Interviewer: The target is UDP-N-acetylbacillosamine N-acetyltransferase from Bacillus subtilis: MKNVAIVGDGGHGKVIRELINARSDTRLAAVLDDKFKTFEGGKEWYTGPPKAVTELRRLIPDVLFLIAVGNNSVRKQLAERLGLGKDDFITLIHPSAIVSKSAVIGEGTVIMAGAIIQADARIGAHCIINTGAVAEHDNQISDYVHLSPRATLSGAVSVQEGAHVGTGASVIPQIIIGAWSIVGAGSAVIRSIPDRVTAAGAPARIISSIQTSNKG

The starting design is a 68-residue minibinder: SKERIEKIKKYNDEELLKALPELKKEFKAGEISYEEYSELLIVVANEAESDEVLYAAAKLLNEAVKAQ

A model of the two together, with the target as the first chain:
């Protein structure tokens, strides 16, 4: 039995708690979120601010963590600031997901109900492979990627760090989706997408750039 | 302008690639606004047939966004 703490108490957090309950080998131990000001025992699990990770680990030394925040940049910031190592994060796979034995999946990644991960796919750390999404054979998915519900990647697609492939988007083989780019919902991607742009439509076209805010 | 955009849409990849340093010079000289520069770079990226032109335009776009 693995004790799991999630960081995040929004809509994505609700779905992850249901995933934890769907597995026979995991139990929800804590929910950490900025909305909680103090670390406290609840009816069934602890609650507290994200900094309560230290107190929680003292009480439950074998606790494992998953960052239950949908926004890719926020999820990365939390992963970097929690003071946790690679082995402190759990990989959660919904029992109804189909995952090839040859696939490799990084720490802190969640694979949701009905997702399909095919032969030799490589998925990085802290990804969200959402409900019914498809990562076909030889996909290369980097850290902090979000494949939204029913997003479908054909064979040998590469999705670079922090990219977000929107709900129901389809990507033809051998396409590269650039880092921190957004593919709009329902898009048909037939050409590679460079870094830090929003692309949308069928066929997908670049519609804007995405600013990185490193100032102030 | 709309006229300039329609002209660029008729460019082949060689002409698109040559246009990029010219657009950058105009932007740095203050001859075109950030808004016009970014719009023209998106047009170049969308008209590119090769990855070389696509990524060259995207690189300039990302540099311009960062400088704002």
């Amino acid at each position: 039995m693995k004790n799991v703490a999630i960081v995040g108490d929004g809509g994505h957090g609700k779905v992850i708690r249901e995933l934890i309950n769907a597995r026979s080998d995991t139990r929800l131990a804590a929910v950490l979120d900025d909305k909680f000001k103090t670390f406290e025992g609840g009816k069934e699990w602890y609650t507290g601010p994200p900094k309560a990770v230290t107190e929680l680990r003292r009480l439950i030394p074998d606790v494992l963590f998953l960052i239950a925040v949908g926004n890719n940049s926020v999820r990365k910031q939390l992963a970097e600031r929690l003071g946790l190592g690679k082995d402190d994060f759990i990989t959660l796979i919904h029992p109804s997901a189909i995952v090839s034995k040859s696939a490799v999946i990084g720490e802190g990644t969640v694979i949701m109900a009905g997702a399909i991960i095919q032969a030799d796919a490589r998925i990085g750390a802290h990804c969200i492979i959402n409900t019914g999404a498809v990562a076909e054979h030889d996909n290369q998915i980097s850290d902090y990627v979000h494949l939204s519900p029913r997003a479908t990647l054909s064979g040998a697609v590469s999705v670079q760090e922090g990219a977000h492939v929107g709900t129901g988007a389809s990507v033809i083989p051998q396409i590269i989706i650039g880092a921190w780019s957004i593919v709009g919902a329902g898009s048909a991607v037939i050409r590679s997408i460079p870094d830090r742009v929003t692309a949308a439509g069928a066929p997908a076209r670049i519609i804007s750039s995405i600013q990185t805010s490193n100032k102030g | 302008s709309k006229e300039r955009i329609e002209k660029i849409k008729k460019y082949n990849d060689e002409e698109l690639l040559k246009a990029l340093p010219e657009l950058k010079k105009e932007f740095k000289a203050g001859e075109i606004s950030y808004e016009e520069y970014s719009e023209l770079l998106i047009v170049v990226a969308n008209e590119a047939e090769s990855d070389e032109v696509l990524y060259a335009a995207a690189k300039l776009l990302n540099e311009a966004v960062k400088a704002q």

Where do they meet?

Designer: On loops and strands near the target's C-terminus. From binder helix 3, I42 rests against target I206 and S208, N46 hydrogen-bonds to the backbone of target I206, and E47 forms a salt bridge with target R205. From helix 4, L54, Y55 and A58 surround target P194, while L61 and V65 reach target S209 and Q211. All structures and outcomes here are computed, not measured, and real binding may differ.

Interviewer: With that as the baseline, what's L17T/Y37L/L54Q/A58F likely to do to binding?

Designer: Likely diminish it greatly. Binder L54 and A58 both lie against target P194, whereas L17 and Y37 make no lasting target contact. The mutant has no reliable placement. Added polarity and bulk beside the proline could be responsible, but the four edits can't be separated.

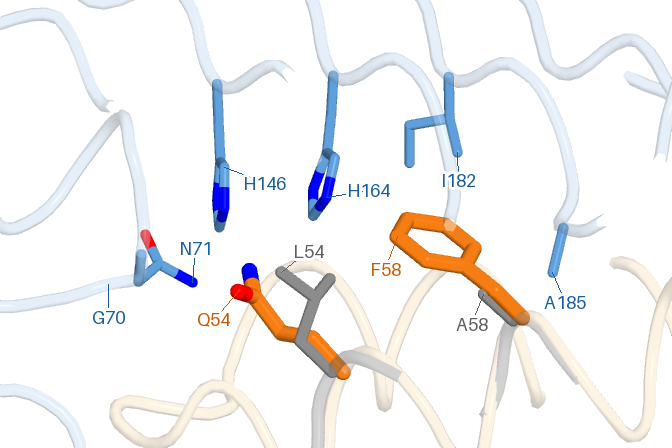
L54Q/A58F near target G70, H146 and I182, with the old binder overlaid on the new pose, old side chains gray, new ones orange and target residues blue. Here and below, any dashes link polar atoms that lie close in one sampled model; the discussion ignores those that don't recur across predictions.

Interviewer: Is L54M alone predicted to be enhancing, neutral or detrimental for affinity?

Designer: Strongly enhancing, by prediction, and it becomes the baseline. Leucine touches target P194; methionine keeps that contact and also reaches target R191. That arginine gains a backbone hydrogen bond from binder S50 and a salt bridge with binder D51. The longer, flexible side chain plausibly helps the start of helix 4 settle against the target loop.

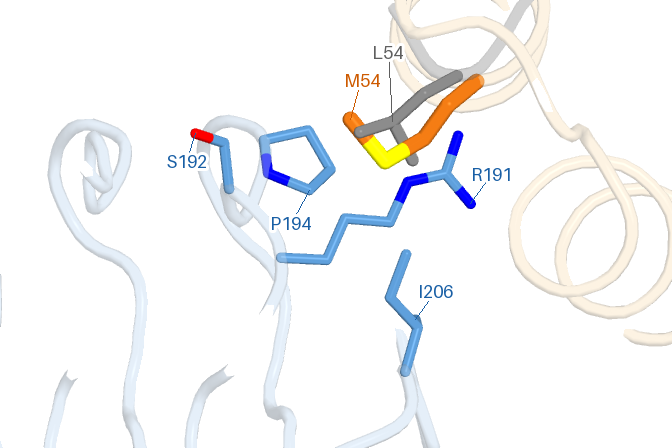
L54M with target R191, S192, P194 and I206.

Interviewer: How should Y55K rank against the baseline?

Designer: Below it in predicted binding, so Y55 stays. The tyrosine lies against target P194, which lysine only grazes, and the links from binder S50 and D51 to target R191 disappear, despite gains elsewhere. An aromatic face probably suits the proline ring better than a charged, mobile chain.

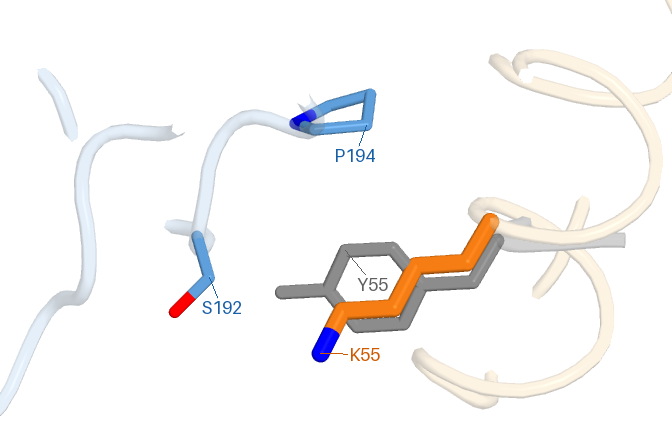
Y55K beside target S192 and P194.

Interviewer: Would you class N46M/E49W/S50E/M54Y as affinity-enhancing, affinity-reducing or neutral?

Designer: Sharply affinity-reducing in the prediction, and it is dropped. In the baseline, binder N46 hydrogen-bonds to target I206, while S50 and M54 engage target R191 and E49 just brushes it. No dependable pose emerges for the mutant. Methionine can't reproduce asparagine's side-chain hydrogen bond, one possible cause among several.

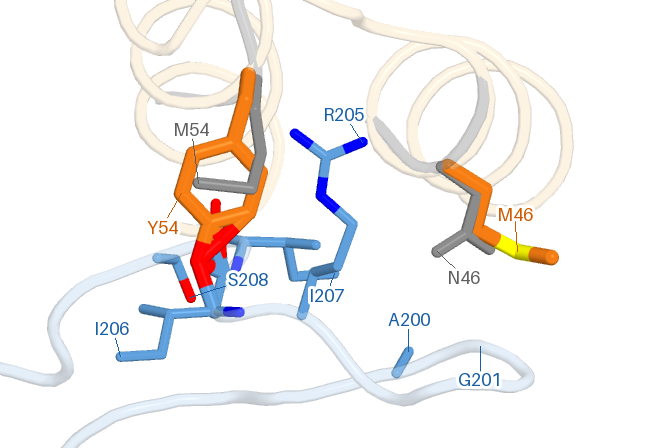
M54Y/N46M near target R205, I206 and I207, with the old binder overlaid on the new pose.

Interviewer: What's N12S/Y34F/S50D/Y55K likely to do?

Designer: Likely diminish binding, so the baseline holds. In the binder's loop, D50 loses serine's backbone hydrogen bond to target R191, and K55 leaves target P194. Binder F34 gives up a marginal touch on target S209 and Q211, and position 12 stays off the interface. Y55K is unfavorable alone, so it may explain much of this.

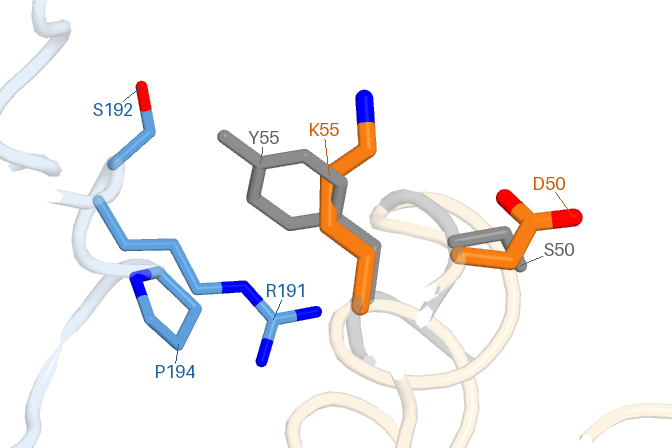
Y55K/S50D with target R191, S192 and P194.

Interviewer: How would you classify the effect of N62Q?

Designer: About neutral for predicted affinity, and it isn't kept. On helix 4, asparagine scarcely reaches target D195 and R196, while the longer glutamine hydrogen-bonds to the D195 backbone. Binder K66 also meets target T212, but S50 and M54 lose target R191, and V65 loses target Q211. The gains and losses appear to cancel.

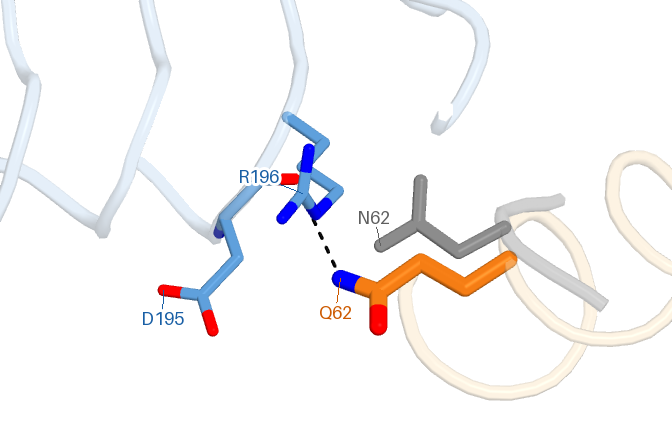
N62Q beside target D195 and R196.

Interviewer: Where should R4L/E49K/N62H/V65D rank?

Designer: Above the baseline in predicted binding, and it takes over. Binder H62 hydrogen-bonds to the backbone of target D195 and leans on target R196, both barely reached by asparagine. Binder D65 keeps valine's contact with target Q211 and adds a hydrogen bond to target S209. Binder L4 stays off the interface, K49 only skims target R191, and M54 slips off that arginine. Polar groups at 62 and 65 seem to suit this polar patch, though no edit is isolated.

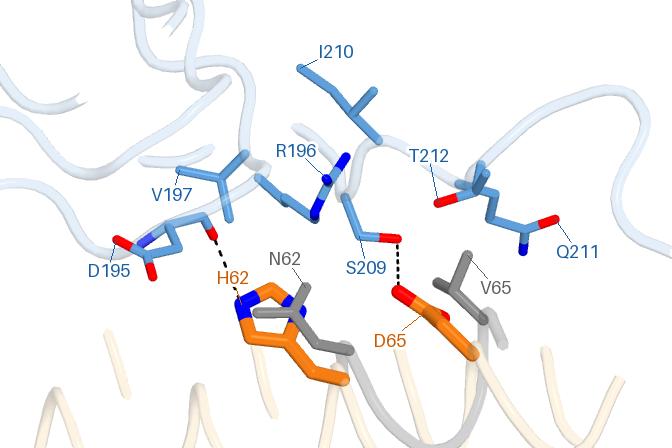
V65D/N62H with target D195, R196, S209 and Q211.

Interviewer: Is A58V affinity-enhancing, affinity-reducing or neutral?

Designer: Predicted to be strongly affinity-reducing, so the baseline is unchanged. Alanine sits against target P194, but the mutant docks differently, with valine against target T198. The branched side chain may be hard to accommodate in this particular sequence.

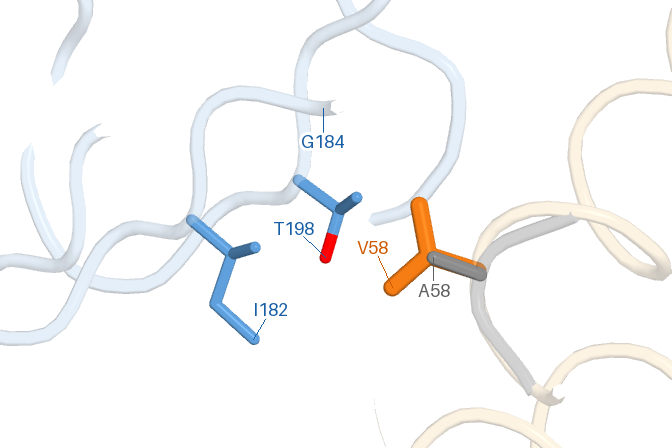
A58V near target I182, G184 and T198, with the old binder overlaid on the new pose.

Interviewer: What's L20I/Y37L/D51A/D65E likely to do to binding?

Designer: Likely diminish it severely, and it is set aside. Alanine can't make binder D51's salt bridge with target R191, and glutamate lengthens the side chain that bonds to target S209. Binder L20 and Y37 lie off the interface but could matter for folding. Without a trustworthy pose, the cause remains open.

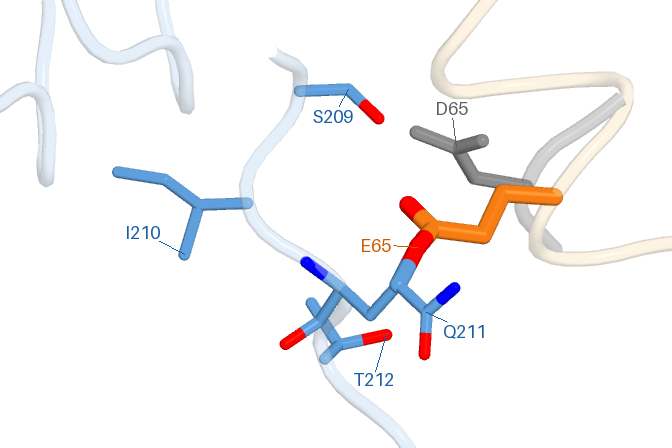
D65E with target S209, I210, Q211 and T212.

Interviewer: Is E39D enhancing, neutral or detrimental?

Designer: Roughly neutral, by prediction, so E39 remains. Neither acid at this helix 3 position holds on to the target, which may be why shortening it matters little. Binder M54 loses target S192 and H62 loses target R196, without evident cost.

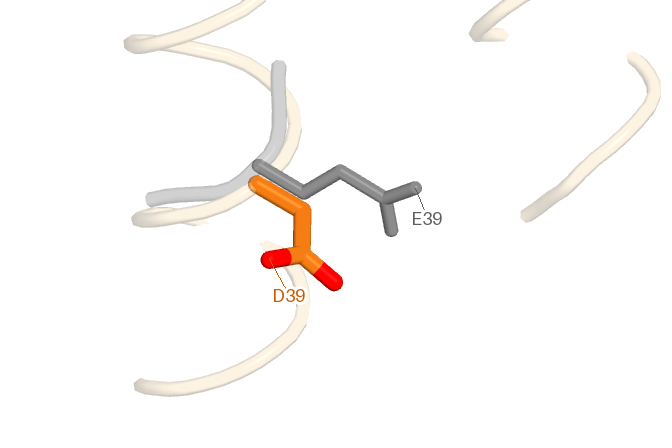
E39D, with no target residue near enough to draw.

Interviewer: How should I42F/D51Q/Y55K/H62F rank?

Designer: Far below the baseline in predicted binding, so none of it is kept. The edits add bulk where binder I42 meets target I206 and S208, remove the charge facing target R191, and replace the ring against target P194. Phenylalanine also lacks histidine's means of hydrogen-bonding to target D195. Any could contribute, as the mutant's placement is uncertain.

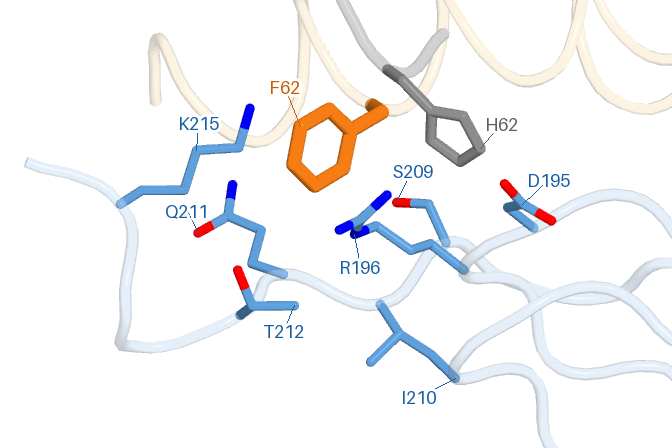
H62F with target D195, R196, S209 and Q211.

Interviewer: How would you class A19L/E52K/A58V/E63A?

Designer: Affinity-enhancing in the prediction, and it becomes the baseline. This time binder V58 stays against target P194, as alanine does, and M54 trades target S192 for R191 and I206. Binder positions 19, 52 and 63 make no steady target contact before or after. Since A58V alone fares so poorly, those edits presumably help accommodate it, perhaps through helix packing or charge. The contacts don't show how.

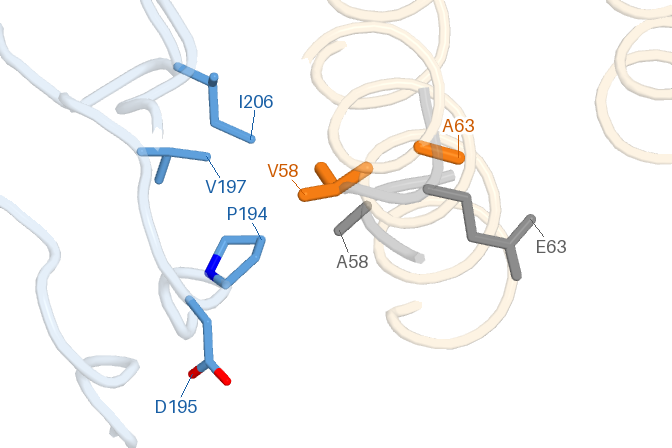
A58V/E63A with target P194, D195, V197 and I206.

Interviewer: What's S50D/M54Q/Y55K/D65E likely to do?

Designer: Likely diminish binding, and the baseline stands. Binder Q54 touches the same target residues as methionine, and E65 adds a hydrogen bond to target Q211. However, D50 loses the backbone bond to target R191, K55 leaves target P194, and I42 loses target I206. An extra polar bond apparently doesn't repay those losses.

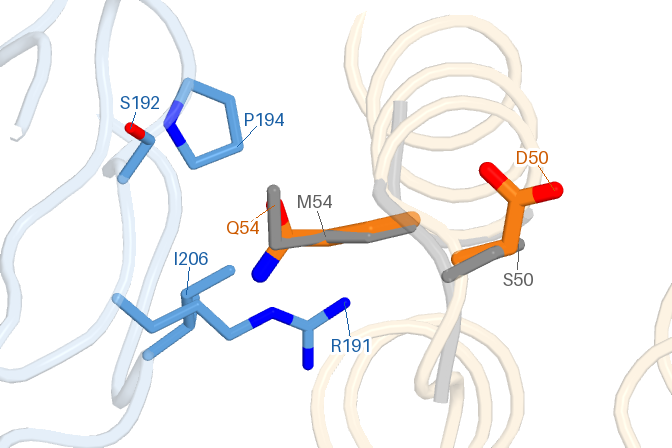
M54Q/S50D with target R191, S192, P194 and I206.

Interviewer: And the effect of E26K/M54Q/Y55K/H62Q on affinity?

Designer: Expected to be highly detrimental, so it is dropped. Binder M54 and Y55 cover target P194, H62 engages target D195 and R196, and E26 is off the interface. The mutant has no convincing pose. Placing two strongly polar side chains beside the proline may remove its nonpolar cover.

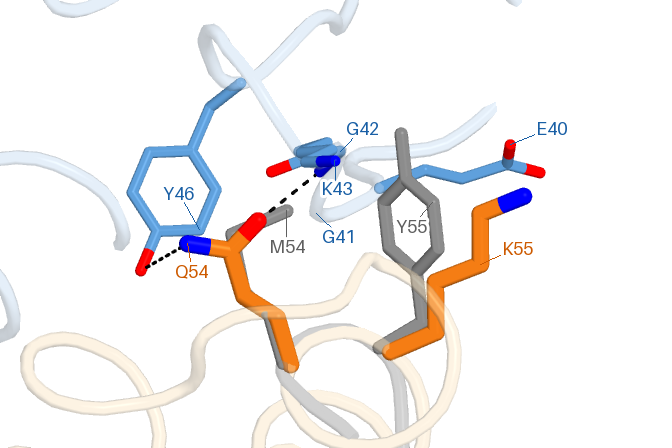
M54Q/Y55K near target E40, K43 and Y46, with the old binder overlaid on the new pose.

Interviewer: Where should L17A/L20I/D51P/M54Q rank?

Designer: Far below the baseline in predicted binding, and it isn't adopted. Proline removes binder D51's charge partnership with target R191, and glutamine puts an amide where M54 meets target P194 and I206. Binder L17 and L20, in helix 2, may support the fold instead of the interface. These are inferences, since the mutant can't be placed reliably.

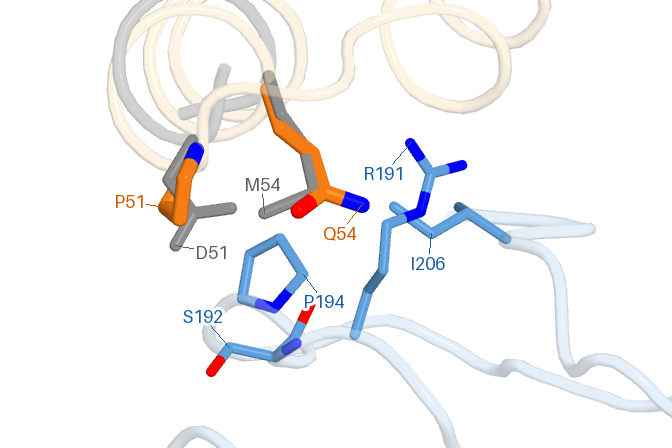
M54Q/D51P with target R191, S192, P194 and I206.

Interviewer: Which design is best overall?

Designer: The one combining L54M, R4L/E49K/N62H/V65D and A19L/E52K/A58V/E63A. It has a confidently modelled interface and is predicted to bind far better than the start: SKELIEKIKKYNDEELLKLLPELKKEFKAGEISYEEYSELLIVVANEAKSDKVMYAAVKLLHAADKAQ

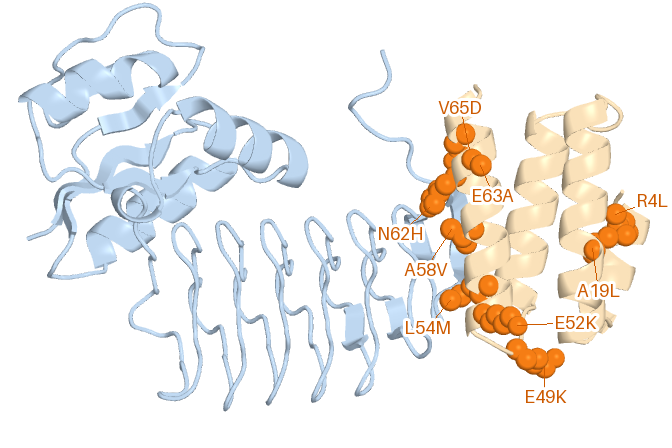
The final complex, with the target pale blue, the binder pale orange and side chains that differ from the start as orange spheres.

Interviewer: What does this target want from a binder?

Designer: The predictions favor nonpolar cover for target P194: methionine at binder 54, tyrosine at 55 and a small side chain at 58, where valine is favored only with its accompanying edits. Target R191 takes backbone hydrogen bonds from binder A48 and S50 and a salt bridge from D51. Along target R205 to S208, the binder offers aliphatic I42, the amide of N46 and acidic E47. Further along helix 4, L61 meets target S209, while H62 and D65 supply hydrogen bonds to target D195 and S209.

The predictions disfavor lysine at binder 55, alone or in combination. Mutants with glutamine at 54, an acid at 50 or a replacement for D51 also consistently fare worse, though always alongside other edits, so those warnings are less certain.